# Tuning a minibinder against a succinylglutamate desuccinylase family protein

The target is a succinylglutamate desuccinylase / aspartoacylase family protein from Alphaproteobacteria.

Target sequence: MNVAPPIELAPPDLRPWRTGNTGIPHVWTFTGALEGPDVVILSLLHGNEISGALALTRMLEGGLRPNAGSLSLIFANVAAFERFDPARPRNSRFVDEDMNRLWDDRLYQRPALTCERRRARELLPILERADFVLDLHSMYSGTVPLMLSGWGAAGRELAARVGAPSVVVADRGHEDGRRLIDWANSAEGEGRPAAVLLEAGQHWARSTARTAFDISIRFLQVVGSIDDESAGAFSGSVPPGQNQRLVEVTDVVTVTSTDFAFVRPFGDLEVIDESGTVIAHEAGRMIRTPYDACVLVMPTNLPRPGLTAVRLGRFVSLPVF

Starting binder: MKNLSVQDQKDILNIAIHGVIRDSDHQLNDLELQGLTKSAEIKRVMKTYQDSIQYLEEAIKAL

Folding the sequences together gives this model.
Amino acid sequence: MNVAPPIELAPPDLRPWRTGNTGIPHVWTFTGALEGPDVVILSLLHGNEISGALALTRMLEGGLRPNAGSLSLIFANVAAFERFDPARPRNSRFVDEDMNRLWDDRLYQRPALTCERRRARELLPILERADFVLDLHSMYSGTVPLMLSGWGAAGRELAARVGAPSVVVADRGHEDGRRLIDWANSAEGEGRPAAVLLEAGQHWARSTARTAFDISIRFLQVVGSIDDESAGAFSGSVPPGQNQRLVEVTDVVTVTSTDFAFVRPFGDLEVIDESGTVIAHEAGRMIRTPYDACVLVMPTNLPRPGLTAVRLGRFVSLPVF
Amino acid sequence: MKNLSVQDQKDILNIAIHGVIRDSDHQLNDLELQGLTKSAEIKRVMKTYQDSIQYLEEAIKAL
């Protein structure tokens, strides 16, 4: 058993925000005086990823308002969040199913089997009207902030415009269900948003909440929701991104046996120089890198059957924005 | 099949996988809080979990 990460954050009190102002619980929409984009920032697709909820709470308490267009701030899986227990911090990721595995067009057309599907339906009207979406997440094992763009051009271009954090990860998502950003970015000519997902750091590290807040302010500035003066008043610490790098994920290593073990602890974004290098053992097999200069993206320190152990990728050029 | 497409069947099986993951995490965390991190009980929970995941993943592949 690995040592559990320290819990440096307390969950925010979301009761003041329950009613919202849209008719949808925990959804707050504000409109600026100028015409501009419809922007969404959401948190808590996973109920134990409380850093994003703290970031949104800070925005609400600070009176953040868009100068242009609309800004919607969403606390998504509140049912799961309400189960958060610092003594059992892994136990409240979701109630019935992972809320970031269910986003597809059939969501509208079928009885909702789970509380997460019912909540996703409540949020669809806001998400469908958005021009830009930032989805705030964090990681159990990883500590280096990452922007997940999805595979397509829309997400990569949006990640490049934001310019922070310094690493963008392009991947195709999960086999067991579609992520919100992949649903959003897949729509051609349907008016769906361009969307990115921030992995802001380790779930319960104090710095993760700060990173989620600072990147959110940068995001709003870049997409034209708030002006430079407003961005400076709320955050002045996120530099413009001039050194961003992109990793394209080529392979996902999924744990299939409880005896899965990495050959050593790997660091975030560690590069393995030579093809064929053994990185893990499982069920009497060696798991090897498939090519030279293989990047290990988000290697877990808590492998579990059915879950991702690590993603494998290559550094490539970001598109010029 | 009446009202369950192949994808609907996969969705149901994936929801079941999520339930197995959640329930096993709950059991393991409770054992950790009791100080039983190296117990035979941990091994039994992990074995049942692995077997359950394997069964469900094989069922999905067979669709």
């Amino acid at each position: 058993m690995n040592v559990a990460p320290p819990i440096e954050l307390a969950p925010p009190d979301l009761r003041p925000w329950r009613t919202g102002n849209t008719g949808i619980p925990h959804v707050w929409t504000f409109t600026g005086a100028l015409e501009g984009p419809d922007v969404v920032i959401l948190s808590l697709l996973h109920g134990n990823e409380i850093s994003g909820a703290l970031a949104l709470t800070r925005m609400l308490e600070g009176g953040l308002r868009p100068n242009a267009g609309s800004l919607s701030l969403i606390f998504a899986n509140v049912a799961a969040f309400e189960r958060f227990d610092p003594a059992r911090p892994r136990n409240s990721r979701f109630v019935d199913e992972d809320m970031n595995r269910l986003w597809d067009d059939r969501l509208y057309q079928r009885p909702a089997l789970t509380c997460e599907r019912r909540r996703a339906r409540e949020l669809l009207p806001i998400l469908e009207r958005a021009d830009f979406v930032l989805d705030l997440h964090s990681m159990y094992s990883g500590t280096v902030p990452l922007m997940l763009s999805g595979w397509g051009a829309a997400g990569r271009e949006l990640a490049a415009r934001v310019g922070a954090p310094s690493v963008v990860v392009a991947d195709r998502g999960h086999e067991d269900g579609r992520r919100l950003i992949d649903w959003a970015n897949s729509a051609e000519g349907e008016g769906r948003p361009a969307a990115v997902l921030l992995e802001a750091g380790q779930h319960w590290a104090r710095s993760t909440a700060r990173t989620a807040f600072d990147i959110s302010i940068r995001f709003l500035q870049v997409v034209g929701s708030i002006d430079d003066e407003s961005a400076g008043a709320f955050s002045g610490s996120v530099p413009p991104g001039q050194n961003q790098r992109l990793v394209e994920v080529t392979d996902v290593v999924t744990v299939t046996s409880t005896d899965f073990a990495f050959v050593r602890p790997f660091g975030d974004l560690e590069v393995i120089d030579e093809s064929g290098t053994v990185i893990a053992h499982e069920a009497g097999r060696m798991i090897r890198t498939p090519y030279d200069a293989c990047v290990l993206v988000m290697p877990t320190n808590l492998p579990r059957p059915g879950l991702t152990a690590v993603r494998l990728g290559r550094f490539v050029s970001l598109p010029v924005f | 099949m009446k009202n369950l497409s192949v994808q609907d069947q996969k969705d149901i099986l994936n929801i079941a996988i999520h339930g197995v993951i959640r329930d096993s995490d709950h059991q393991l965390n409770d054992l950790e809080l009791q100080g039983l991190t190296k117990s035979a009980e941990i091994k039994r929970v992990m074995k049942t979990y692995q077997d359950s995941i394997q069964y469900l993943e094989e069922a999905i592949k067979a669709l």

All structures and binding outcomes here are computed predictions, not laboratory measurements.

## Helix 1 and the target's arginines

If I12V/N29R is introduced into the binder, predicted binding becomes far worse. In the parent sequence, I12 grazes target L113 and N29 rests against target R88. The mutant cannot be placed reliably, so its contacts are unknown, though an arginine beside R88 may be repelled.

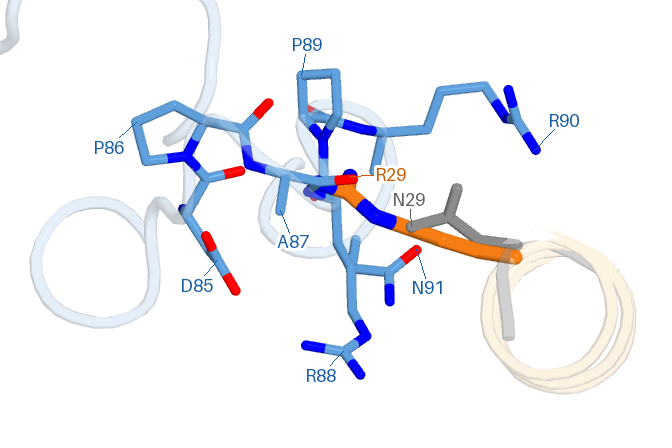
N29R overlaid on the parent's pose near target R88, R90 and N91, with the old side chain gray, the new one orange and target residues blue. Throughout, dashed lines are the polar contacts of just the one model drawn; the description keeps to bonds found in a majority of the models.

Against the parent sequence, D8A/E32L loses heavily on predicted affinity. Binder D8 forms salt bridges with target R106 and R110, and binder E32 with target R90. Neither replacement can pair with a charge, which may explain why the mutant has no dependable pose.

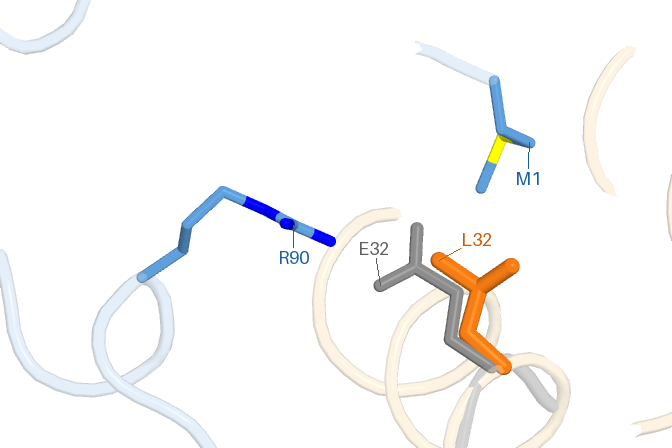
E32L overlaid on the parent's pose, with target M1 and R90.

H18N/N29E sends modelled binding sharply down. Binder H18 nestles against target F94, E97, D98 and R101 and hydrogen-bonds to the D98 backbone, while the smaller asparagine reaches only F94 and E97. Binder E29 gains a salt bridge to target R90, so losing the histidine is the likelier cause.

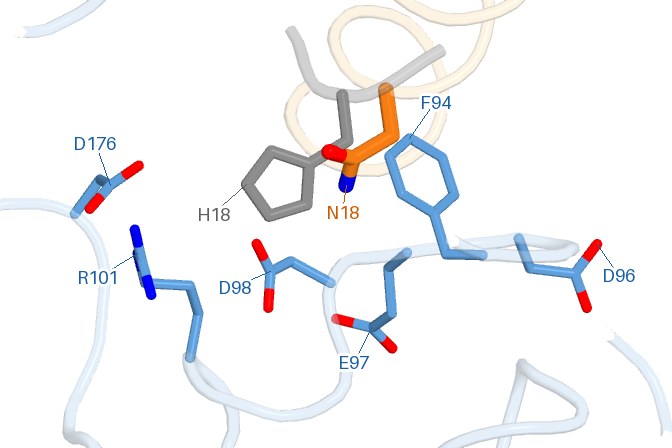
H18N among target F94, E97, D98 and R101.

With D25S/I42K, predicted binding is about unchanged, and the parent sequence stays. Binder position 25 trades a salt bridge to target R304 for a faint touch on N91, and neither residue at 42 holds a contact. Binder D11 also switches from target R106 to R117. The D25 bridge seems dispensable here.

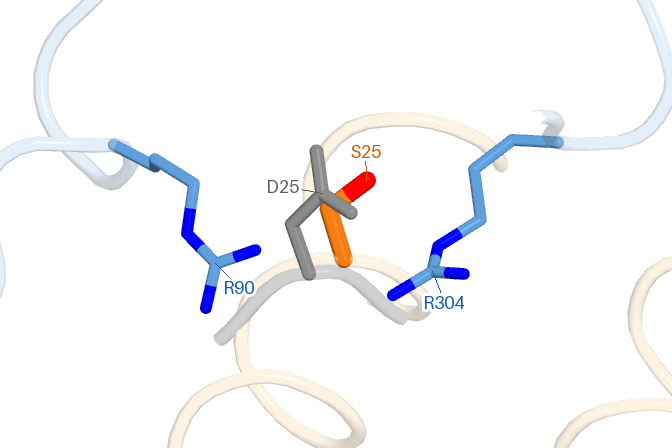
D25S beside target R90 and R304.

## Between the target's R90 and R304 loops

Against the parent sequence, N29E/Y49R wins on predicted affinity. Binder E29 keeps the contact with target R88 and adds packing, a salt bridge and a backbone hydrogen bond at R90. Binder R49, like the tyrosine, lies against target R304 and P305 and bonds to the P305 backbone, despite the like charge of R304. Binder I21 and L28 also gain contacts with target G306 and R304, respectively. An acid among arginines plausibly helps, but neither mutation is tested alone. Both are carried forward.

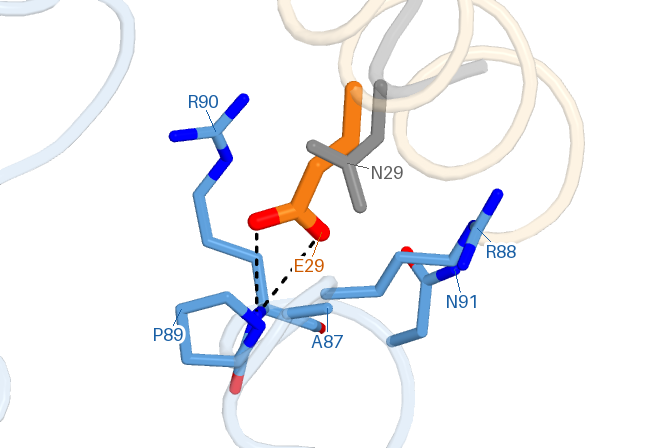
N29E next to target R88, R90 and N91.

E29D/I42Y moves computed binding up, and this mutant becomes the parent sequence. The shorter acid at binder position 29 gives up its packing against target R88 and R90 but forms salt bridges with R90 and R304. Binder D25 picks up a bridge to R90 too. Binder Y42 only brushes R304, where isoleucine had no lasting contact, so the rearranged charge network is a plausible, unproven explanation.

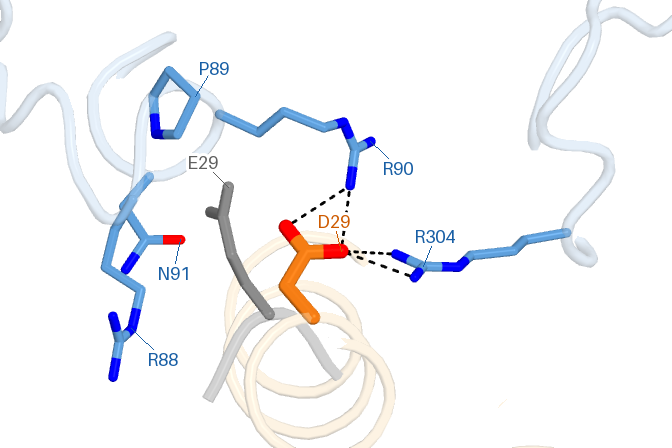
E29D with target R88, R90 and R304.

If D8L/D25T is introduced, binding is expected to weaken. Binder D8 loses its salt bridges to target R106 and R110, and D25 its bridges to target R90 and R304, leaving only glancing contacts. The earlier tolerance of serine at 25 points toward D8, although that was in a different parent.

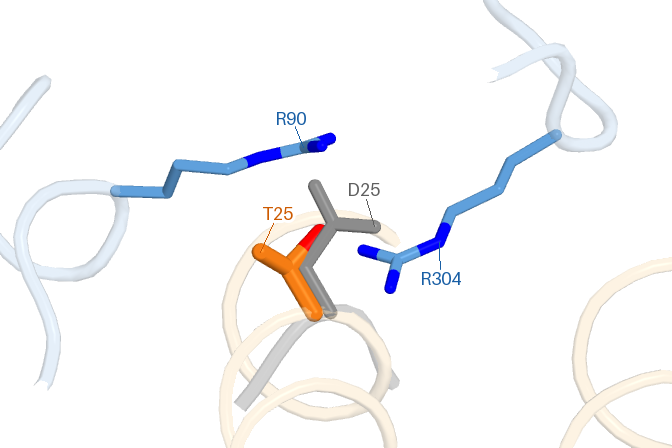
D25T near target R90 and R304.

## Helix 2 and the flanks of helix 1

Compared with the parent sequence, R49V/Q50H loses badly on modelled affinity. Binder V49 still touches target P305 but loses the backbone hydrogen bond and the packing against R304. Binder H50 keeps the glutamine's packing while exchanging hydrogen bonds with target T258 for one to the T256 backbone. Either change could be costly.

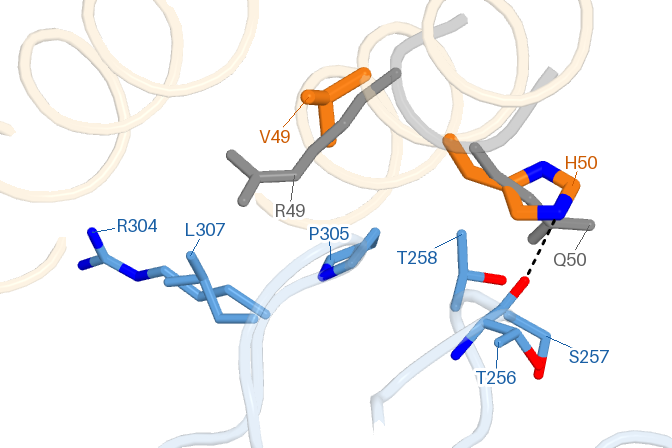
R49V and Q50H with target T256, T258, R304 and P305.

Q7M/L33F lowers predicted binding. Binder Q7 leans on target R106, whereas methionine finds no stable partner. Binder L33 sits against target R88, whereas phenylalanine merely skims A87. Extra hydrophobicity or bulk seems of little use when the side chain no longer meets the arginine.

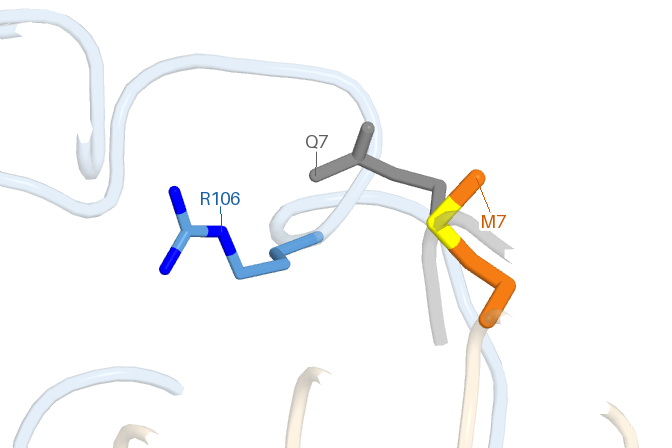
Q7M beside target R106.

With D29N/D30E, computed binding stays about level, and neither mutation is kept. Binder E30 preserves the salt bridge to target R88. Binder N29 replaces its salt bridges with hydrogen bonds to target R90, N91 and R304, while E32 takes over from D25 in pairing with R90. This polar network appears able to compensate for a missing charge.

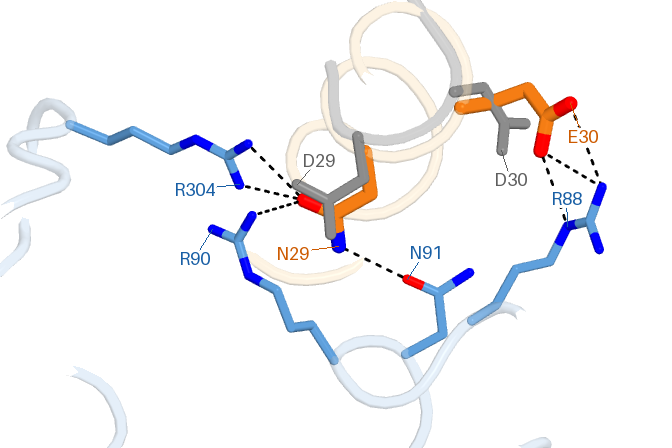
D29N and D30E among target R88, R90, N91 and R304.

H26E/D51E roughly ties on predicted affinity, so the parent sequence is retained. Binder E26 still rests against target N91 but lacks the histidine's hydrogen bond to its backbone, suggesting that bond matters little. Neither acid at binder position 51 engages the target consistently.

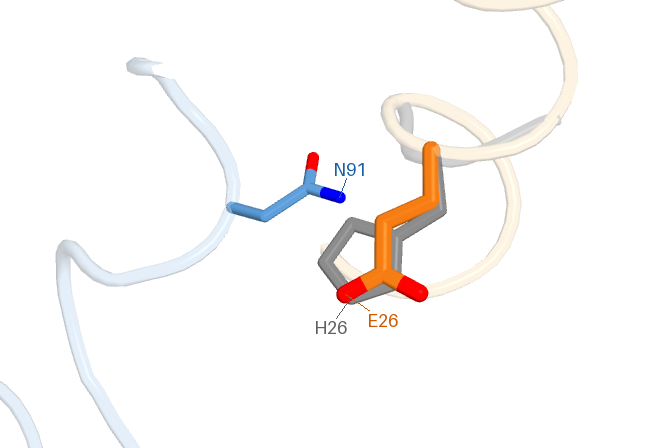
H26E next to target N91.

Q7Y/R49K takes modelled binding far below the parent's. Binder K49 keeps the hydrogen bond and packing at target P305 but no longer lies against R304. Binder Y7 extends its contacts from target R106 to D105 and Q109, yet binder D8, N14 and I15 lose interactions with target R110, D176 and E97, respectively. The cost could arise on either helix.

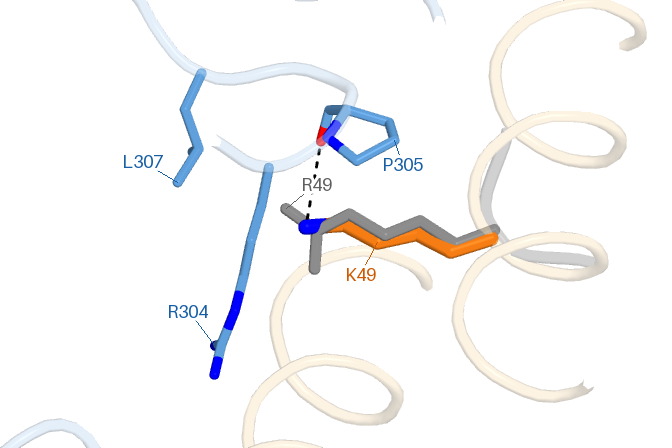
R49K with target R304, P305 and L307.

If T37Y/R49T is introduced, binding is predicted to suffer greatly. Y37, in the binder's loop, gains a contact with target M1. The short T49, however, loses target R304 and hardly reaches P305, and binder Q50 drops a hydrogen bond to target T258. As with valine and lysine, lost packing against R304 may matter, though each came with a second mutation.

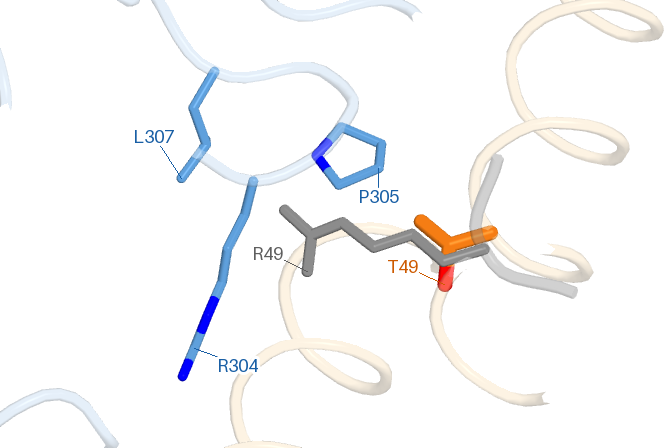
R49T with target R304, P305 and L307.

Against the parent sequence, I15E/D30Q loses a great deal of predicted affinity. Binder I15 fits against target E97, L113 and T114, and binder D30 pairs with target R88. No trustworthy pose emerges for the mutant, but glutamate would put a negative charge beside E97, and glutamine cannot form the salt bridge.

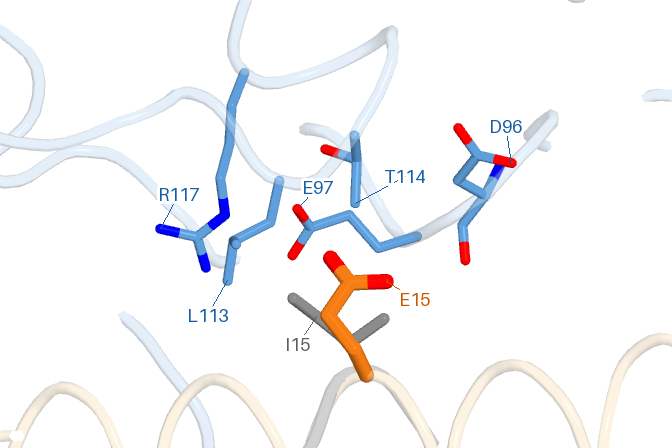
I15E overlaid on the parent's pose near target E97, L113 and T114.

## What this target wants from a binder

The best design overall carries N29D/I42Y/Y49R relative to the start and is predicted to bind far better.

Final binder: MKNLSVQDQKDILNIAIHGVIRDSDHQLDDLELQGLTKSAEYKRVMKTRQDSIQYLEEAIKAL

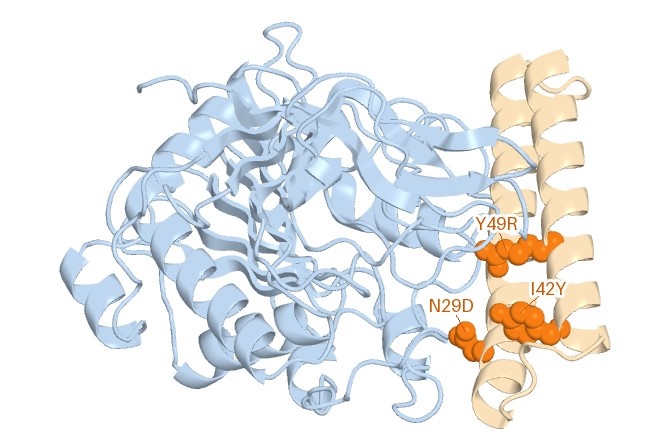
The final complex, with the target pale blue, the binder pale orange and side chains that differ from the start as orange spheres.

The predictions favor an acidic helix 1 facing the target's arginines. Binder D8 and D11 meet the target's R106, R110 and R117 patch, while binder D25, D29, D30 and E32 meet target R88, R90 and R304. The second group has some slack, accepting asparagine at 29 alongside glutamate at 30.

Between those patches, the models favor hydrophobic I15 against target L113 and T114, and H18 reaching the target's D98 backbone. At the flanks, binder Q7 and L33 lie against arginines. On helix 2, they favor Q50 bonding to target T258, and a large residue at 49, arginine in the best design, that both covers target R304 and bonds to the P305 backbone.

Because mutations came in pairs, the warnings for individual positions are inferences. The predictions argue against arginine at 29, an acid at 15, a smaller residue at 18, valine, threonine or lysine at 49, and swapping salt-bridging acids for hydrophobic side chains.